# Shaping a minibinder against PerR

The binder covers a mostly helical surface of PerR, the bacterial peroxide-responsive repressor, where leucine and isoleucine side chains lie among charged and polar neighbors. All structures and binding effects described here are computed, not measured.

Target sequence: MNKRNTIQRSLVLETVQELQCHATADEIYDTIVKKHPNVSRGTVYRNLNLLSDIGEIRKIEMPSGADRFDHQCHEHYHARCLKCGRVFDVEMEFIADMEKNIKNTHGFEFIGHDVIFKGICLECNT

Starting binder, 86 residues: PTAEERQVAAMIDRYVARVQEQARRNVEQAAKEGRTLRGIRARFERILRQIYDDGDPSEERRRELQEIMERFWREANAEIERRRRQ

Predicted complex (target, then binder):
């Protein structure tokens, strides 16, 4: 009986939506386990990935560090502070056809792109 | 059906609809760019299978999944054919 898996997925989705931050899978798990101690880390990770595949949330793949999860499904860009590691939304026009500028595709079928700007946030720069 | 069963069924339907719309958009974009649909179909089927296996792995739902896949592929091929004639 796998109905519990679908209900646990709803719990994971609600947690991402309530946090409204760029949380890692571990941070989401830590939040869930406080009220639902029998939910496994693997269950949370699997459901985060499936929810991302479905398009209910967006996974932000980081070049270094843990992936983060965003309740906002519209495409947008991010910045990571190199001193504190925090991730911020970047307000700019999304460049939907950026992949068309790639001259040597190496035979790839491109399915999208992410941009992570790197810098030092205000708090860390003061 | 129980309240839990109704809740799970509604969640399955919602997720399936989301994935169908996502796949439809991806097919349309691939058709415009002249790209193959093979990866889109494989991903669509994998995600749907996960949704059904997690929620309701009954034979009825497996037939529903097969019907969705057959309709999706038929519609995708029709879109490709239509664009080639234009």
């Amino acid at each position: 009986m796998n109905k519990r898996n679908t209900i646990q997925r709803s719990l994971v989705l609600e947690t991402v939506q309530e946090l409204q931050c760029h949380a890692t899978a571990d941070e989401i798990y830590d939040t869930i386990v406080k009220k639902h101690p029998n939910v496994s880390r693997g269950t949370v990770y699997r459901n985060l990935n499936l929810l991302s595949d479905i398009g209910e949330i967006r996974k932000i793949e980081m070049p270094s560090g843990a992936d983060r999860f965003d309740h906002q499904c519209h495409e947008h860009y991010h910045a990571r502070c190199l001193k504190c590691g925090r991730v911020f939304d970047v307000e700019m026009e999304f460049i939907a056809d950026m992949e068309k500028n790639i001259k040597n595709t190496h035979g790839f079928e491109f399915i999208g792109h992410d941009v992570i700007f790197k810098g030092i946030c205000l708090e860390c720069n003061t | 059906p129980t309240a839990e069963e109704r809740q799970v069924a509604a969640m399955i339907d919602r997720y399936v609809a989301r994935v169908q719309e996502q796949a439809r958009r991806n097919v349309e974009q691939a058709a415009k760019e002249g790209r193959t649909l093979r990866g889109i179909r494989a991903r669509f089927e994998r995600i749907l299978r996960q949704i059904y296996d997690d929620g309701d792995p009954s034979e009825e739902r497996r037939r529903e999944l097969q019907e969705i896949m057959e309709r999706f592929w038929r519609e995708a091929n029709a879109e490709i054919e239509r664009r080639r004639r234009q």

Binder helices 1 and 2 meet two main stretches of the target, one around T6 and R9 and the other from L50 to E56. Below, target residues are marked as such, and all others belong to the binder. Each variant starts from the best design so far.

## 1. Q22->N

Q22, in helix 1, hydrogen-bonds to the backbone of target D53 and I54. What does shortening it with Q22->N do?

The result is a predicted gain, and the change is kept. N22 retains only the bond to target I54. The shorter amide may fit more comfortably, though the contacts alone do not explain the gain.

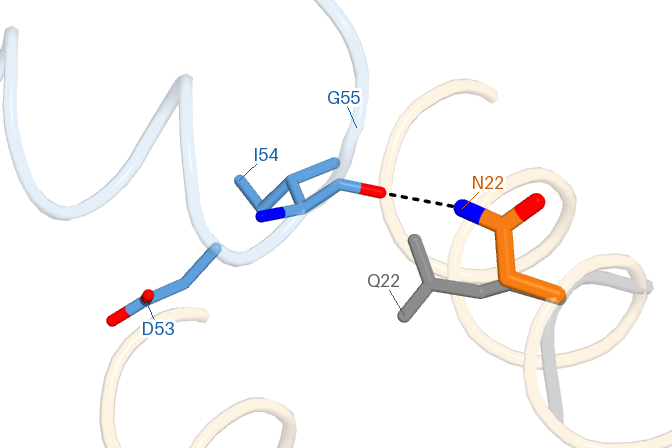
Q22->N beside target D53, I54 and G55, with the old side chain gray, the new one orange and target residues blue. Here and below, any dashes link polar atoms that lie close in one sampled model; the discussion ignores those that don't recur across predictions.

## 2. I51->L

I51, in helix 2, rests against target I54. Does switching isomers with I51->L matter?

This variant is predicted to bind more weakly, so I51 stays. Leucine still meets target I54, suggesting that shape matters here as well as hydrophobicity.

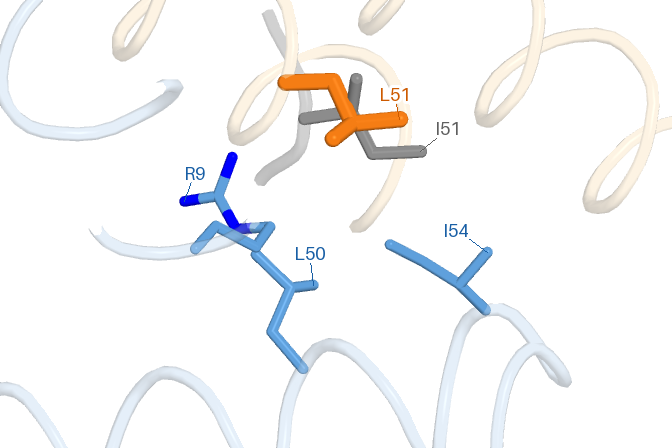
I51->L near target R9, L50 and I54.

## 3. I40->L

I40, in helix 2, has no lasting contact with the target. What follows from I40->L?

The change is predicted to be harmless, but is not adopted. L40 also stays off the interface, and new backbone hydrogen bonds from binder D54 and G55 to target T6 bring no evident benefit.

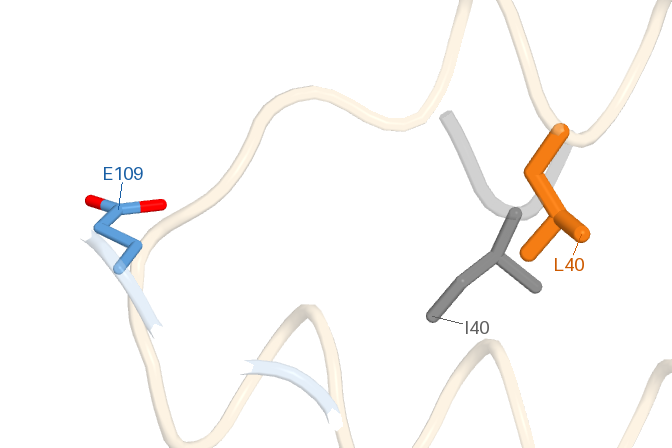
I40->L with target E109.

## 4. Y15->S

Y15, in helix 1, lies against target R9, L51, I54 and E56. What happens when Y15->S removes its ring?

Predicted binding is about the same, and Y15 stays. Serine touches target I54 and hydrogen-bonds to target E56, while M11 reaches target R9. These contacts may offset losing the ring and the salt bridges from R14 and R18 to target E56.

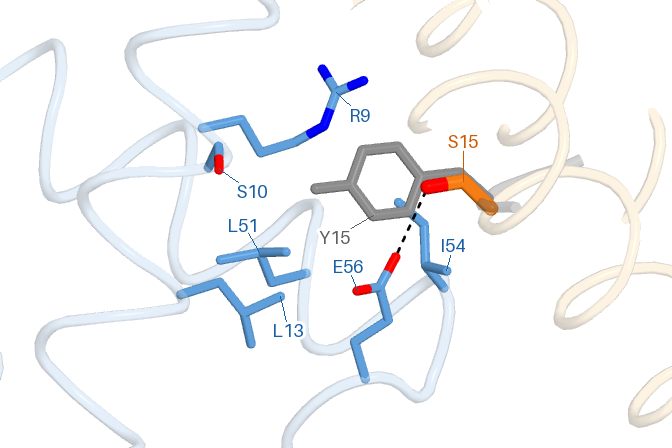
Y15->S among target R9, L51, I54 and E56.

## 5. I47->R

I47, in helix 2, touches target D53. How does I47->R fare beside that acid?

It brings a large predicted loss and is dropped. Arginine forms a salt bridge with target D53 and touches target I54, but binder R46 loses its own bridge to that aspartate. The change may simply trade one charge pair for another while crowding the site.

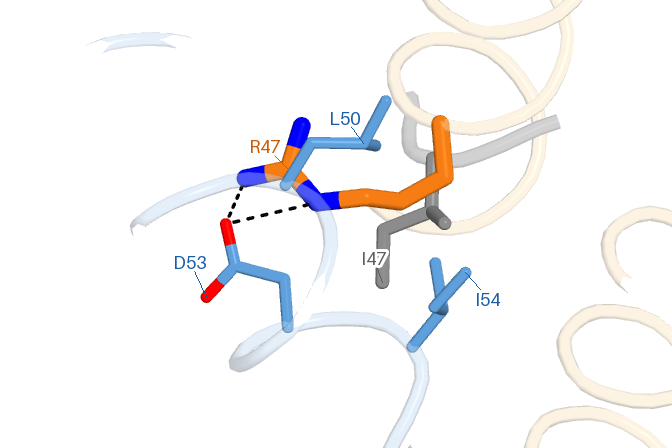
I47->R near target L50, D53 and I54.

## 6. V8->I + I51->L

V8, in helix 1, nestles against target K3, T6 and I7, while I51 meets target I54. What comes of V8->I + I51->L?

The pair is predicted to bind much more weakly and is set aside. Both positions keep their partners, but E4 loses contact with target I7. Since I51->L alone costs less, extra bulk at position 8 probably adds to the harm in this pairing.

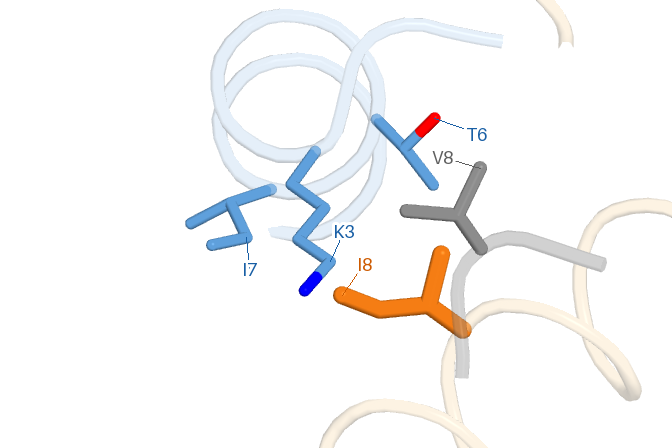
V8->I beside target K3, T6 and I7.

## 7. R18->Y + D53->Y

R18, in helix 1, touches target I54, hydrogen-bonds to the backbone of target G55 and pairs with target E56. Binder D53, in helix 2, grazes target N2. What is the effect of R18->Y + D53->Y?

Together they are predicted to be very harmful, and neither is kept. The binder cannot be placed reliably on the target, so no contacts are available to explain the loss or single out either tyrosine.

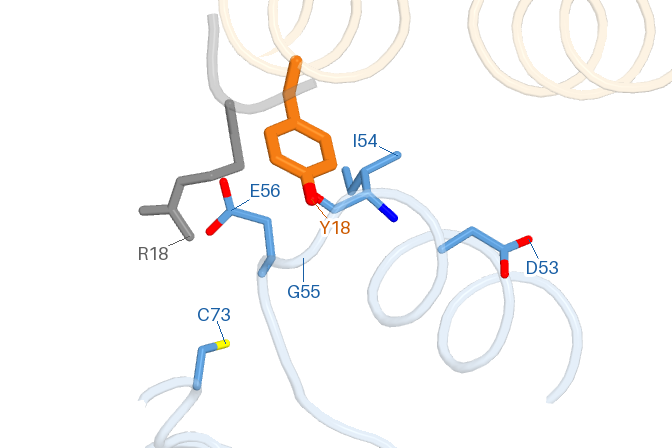
R18->Y with target I54, G55 and E56.

## 8. Y15->V

The ring of Y15 spans target R9, L51, I54 and E56. How does a small hydrophobic replacement, Y15->V, compare?

The predicted loss is large, and Y15 remains. The modelled binding arrangement becomes uncertain. Because serine is tolerated, losing the ring is not enough to explain this; valine's branching near the backbone, which suits helices poorly, may contribute.

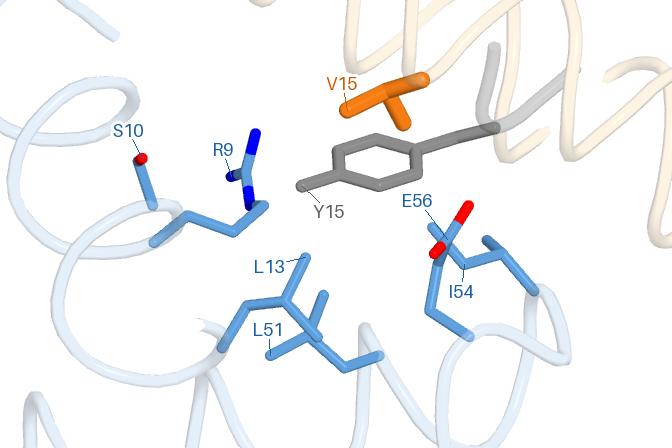
Y15->V with target R9, L51, I54 and E56.

## 9. R18->K + Q50->M

R18 engages target I54, G55 and E56, and Q50, in helix 2, leans on target L50. Where does R18->K + Q50->M lead?

Predicted binding holds steady, and the pair is not adopted. K18 touches target I54 and G55 without arginine's polar bonds, and M50 still meets target L50. New hydrogen bonds from neighbors of M50 to target N5 and R9 may compensate.

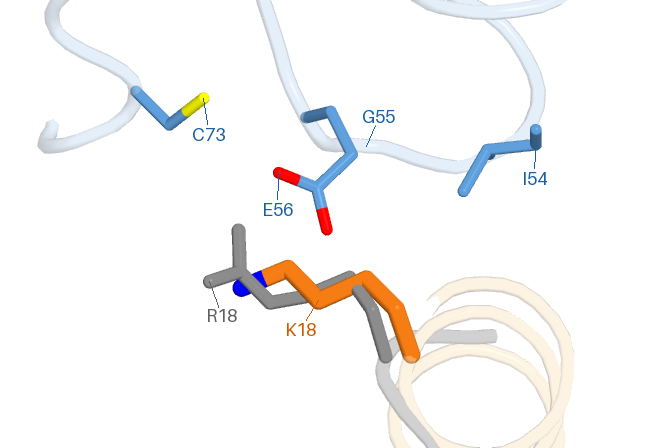
R18->K near target I54, G55 and E56.

## 10. R18->S

R18 still holds its salt bridge to target E56 and its hydrogen bond to target G55. What does trimming it with R18->S do?

This variant is predicted to bind more tightly and becomes the best design so far. Serine hydrogen-bonds to target E56, and N22 moves its hydrogen bond from the backbone of target I54 to that of target D53. A small polar residue may let helix 1 settle better against this loop.

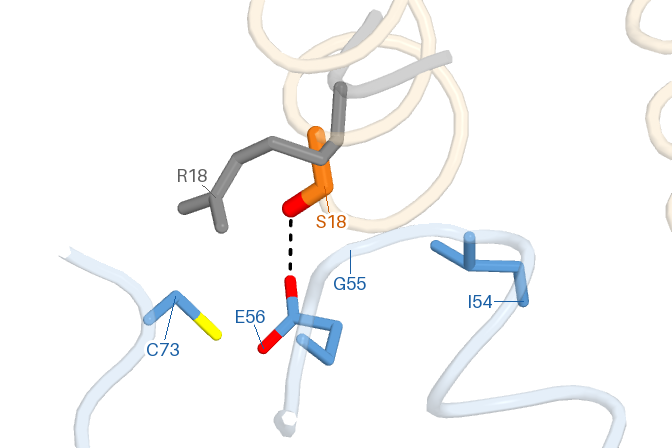
R18->S beside target I54, G55 and E56.

## 11. M11->H

M11, in helix 1, lies against target S10. How does the interface respond to M11->H?

A large predicted loss leaves M11 in place. Histidine touches target T6 as well as target S10, while N22 loses contact with target G55. A rigid, polar ring is plausibly harder to bury here than flexible methionine.

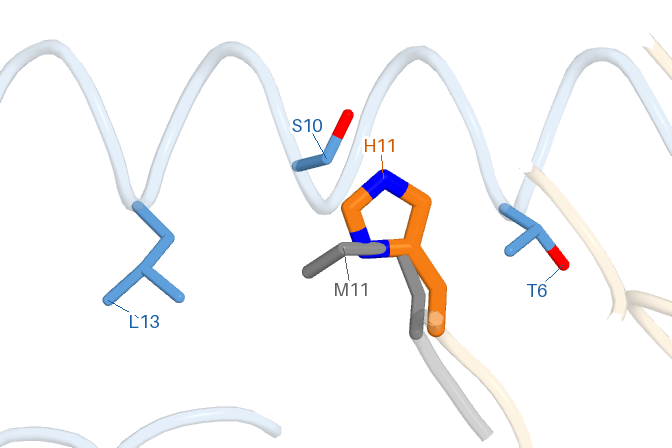
M11->H near target T6, S10 and L13.

## 12. Y15->F + V19->A

Y15 contacts target R9, L51, I54 and E56, and V19, one turn along helix 1, touches target I54. What results from Y15->F + V19->A?

The pair is predicted to be helpful, and both changes are carried forward. F15 sits against target R9, S10, L51 and I54. A19 still touches target I54, now joined by S18 and N22. Less bulk may allow closer packing, though neither change can be credited alone.

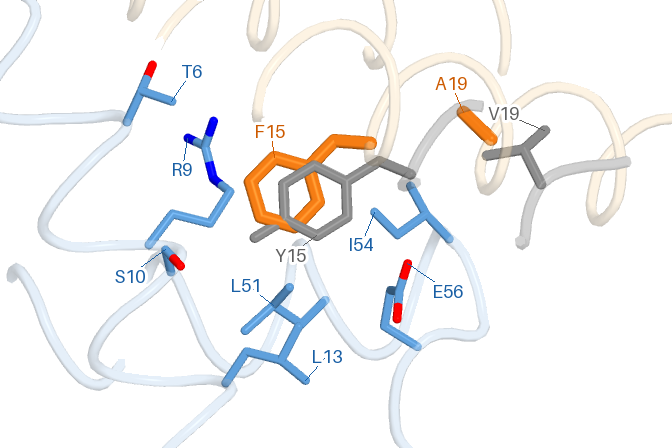
Y15->F + V19->A among target R9, S10, L51, I54 and E56.

## 13. Q50->H

Q50 rests on target L50. What difference does Q50->H make?

Binding is predicted to weaken, so Q50 stays. Histidine leaves target L50 and only brushes target R9, perhaps because its ring lacks glutamine's flexible reach.

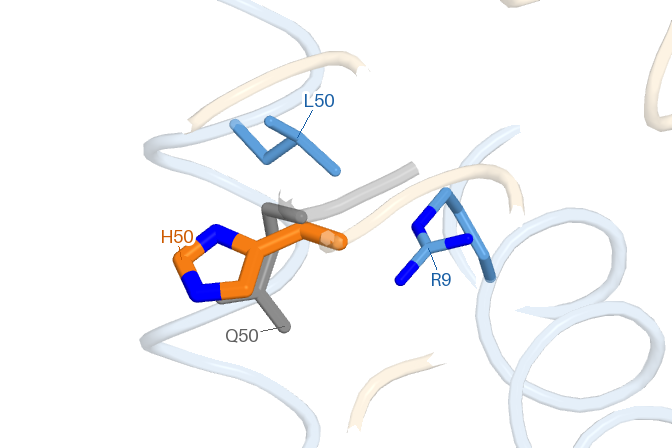
Q50->H near target R9 and L50.

## 14. G55->A + P57->R

Binder G55, in helix 2, skims target K3 and T6, while P57, in the following loop, makes no stable target contact. How does G55->A + P57->R turn out?

It gives a predicted loss and is discarded. A55 lightly touches target N2, K3 and T6, and R57 finds no steady partner. The contacts do not explain the loss, though replacing glycine and proline could disturb the turn.

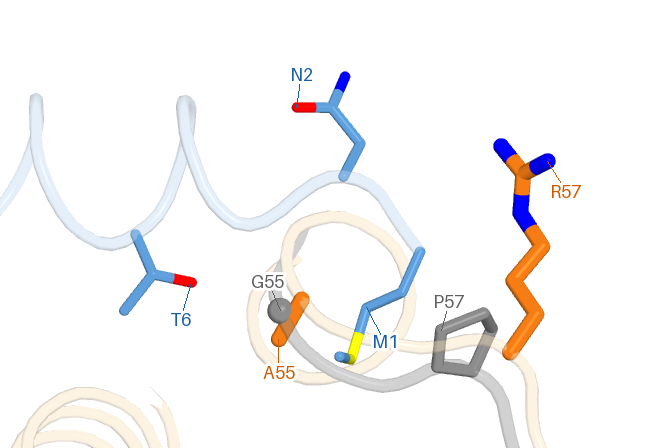
G55->A + P57->R with target M1, N2 and T6.

## 15. I12->M + I51->A

I12, in helix 1, grazes target T6, and I51 now makes only light contact with target R9 and L50. What does I12->M + I51->A do?

This variant is predicted to bind far more weakly and is not kept. M12 reaches target M1, but the binder shifts, losing the packing of A19 with target I54 and of D54 with target R9. I51 may help seat the binder, although either change could be responsible.

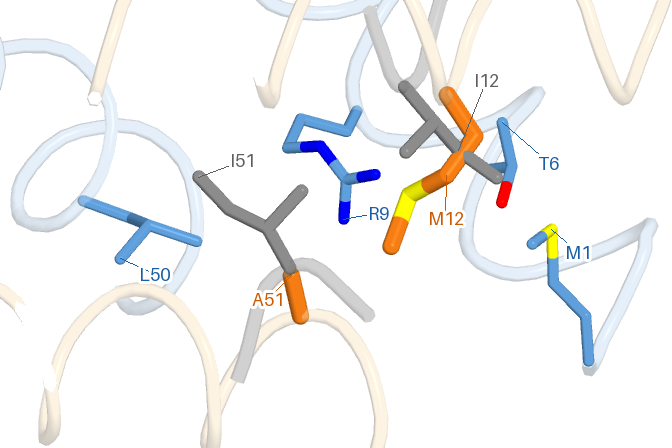
I12->M + I51->A near target M1, T6, R9 and L50.

## 16. Q50->I

Polar Q50 sits against hydrophobic target L50. What is the outcome of Q50->I?

The change is predicted to be harmful and is dropped. Isoleucine only skims target R9 and L50, and D54 loses its packing with target R9. Given the results with histidine and methionine, a long, flexible chain seems to matter more than hydrophobicity.

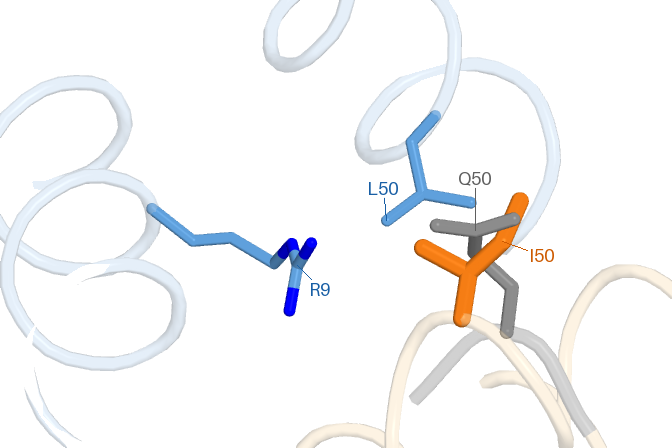
Q50->I beside target R9 and L50.

## 17. I51->F

I51 just reaches target R9 and L50. What happens when I51->F enlarges it?

The outcome is a large predicted loss, so I51 remains. The ring presses against target R9, L50 and I54, but D54 loses both its packing and its salt bridge with target R9. The added bulk probably disrupts that charge pair.

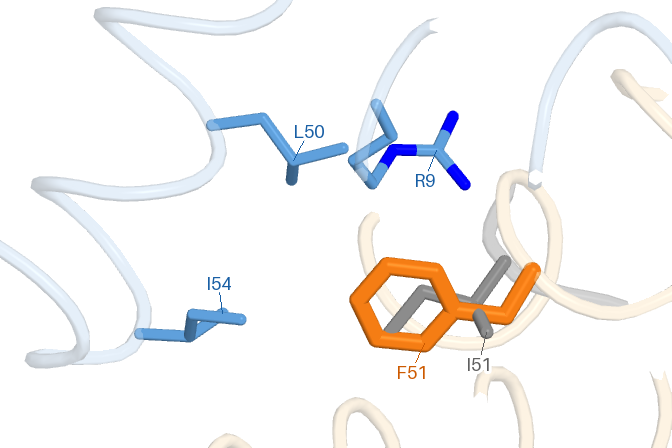
I51->F among target R9, L50 and I54.

## 18. A19->V + I51->N

A19 touches target I54, and I51 brushes target R9 and L50. How does A19->V + I51->N compare?

Much weaker binding is predicted, and neither change is kept. V19 still meets target I54, and N51 makes a backbone hydrogen bond with target R9. However, the binder shifts, parting V8 from target T6, R14 from target E56 and F15 from target L51. Polarity at 51, bulk at 19 or both may unseat it.

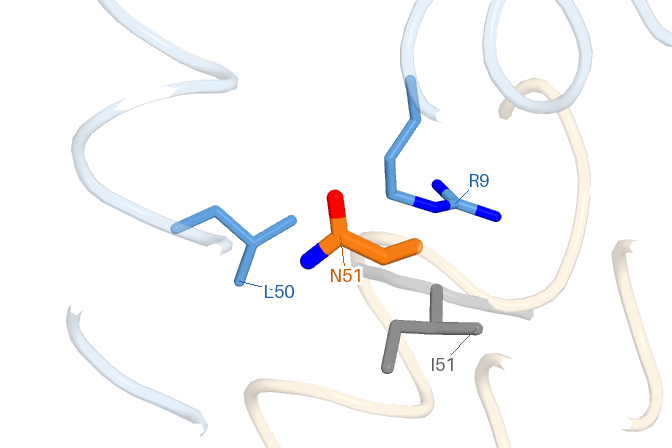
I51->N near target R9 and L50.

## 19. E5->D + I47->L

E5, in helix 1, forms a salt bridge with target K3, and I47 now rests on target I54. What follows from E5->D + I47->L?

The pair is predicted to be harmless, leaving the best design so far unchanged. D5 keeps the bridge, and L47 touches target L50, D53 and I54. Preserving the charge of one site and the hydrophobicity of the other appears sufficient.

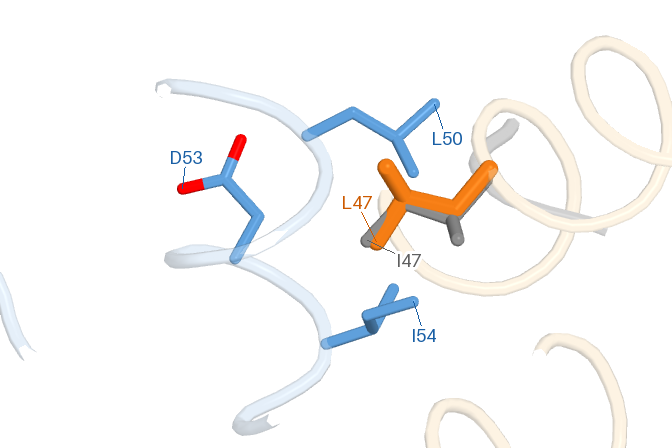
I47->L beside target L50, D53 and I54.

## What PerR wants from a binder

The best design overall is variant 12, which carries Y15->F + R18->S + V19->A + Q22->N. It is predicted to bind far more tightly than the start, with a confidently modelled interface.

Final sequence: PTAEERQVAAMIDRFVASAQENARRNVEQAAKEGRTLRGIRARFERILRQIYDDGDPSEERRRELQEIMERFWREANAEIERRRRQ

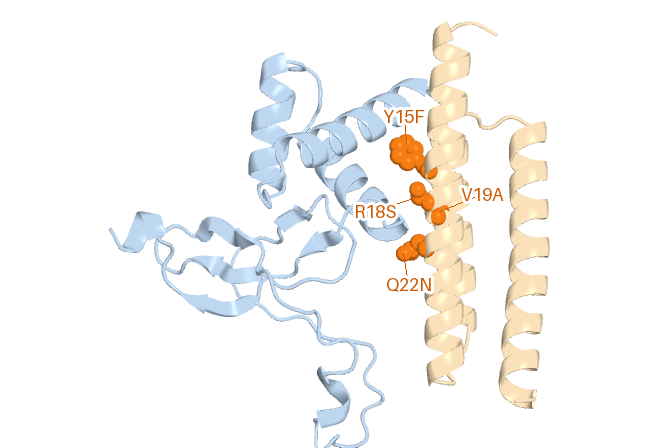
The final complex, with the target pale blue, the binder pale orange and side chains that differ from the start as orange spheres.

The predictions favor a hydrophobic strip on helix 1: V8 and M11 over target T6 and I7, and F15 between target R9, S10, L51 and I54. Further along, they favor compact residues around target I54, with S18 hydrogen-bonding to target E56 and N22 to the backbone of target D53. F15 and A19 are supported only as a pair.

On helix 2, they favor an aliphatic residue at 47, a long, flexible one at 50 to reach target L50, and isoleucine at 51. Salt bridges border the patch, joining E5 to target K3, R14 to target E56 and D54 to target R9.

The predictions argue against histidine at 11, valine at 15, arginine at 47, and histidine or isoleucine at 50. Every variant that replaces I51 shows a predicted loss, even when it adds contacts. On this surface, side chains that preserve their neighbors' interactions appear more useful than those that simply touch more of the target.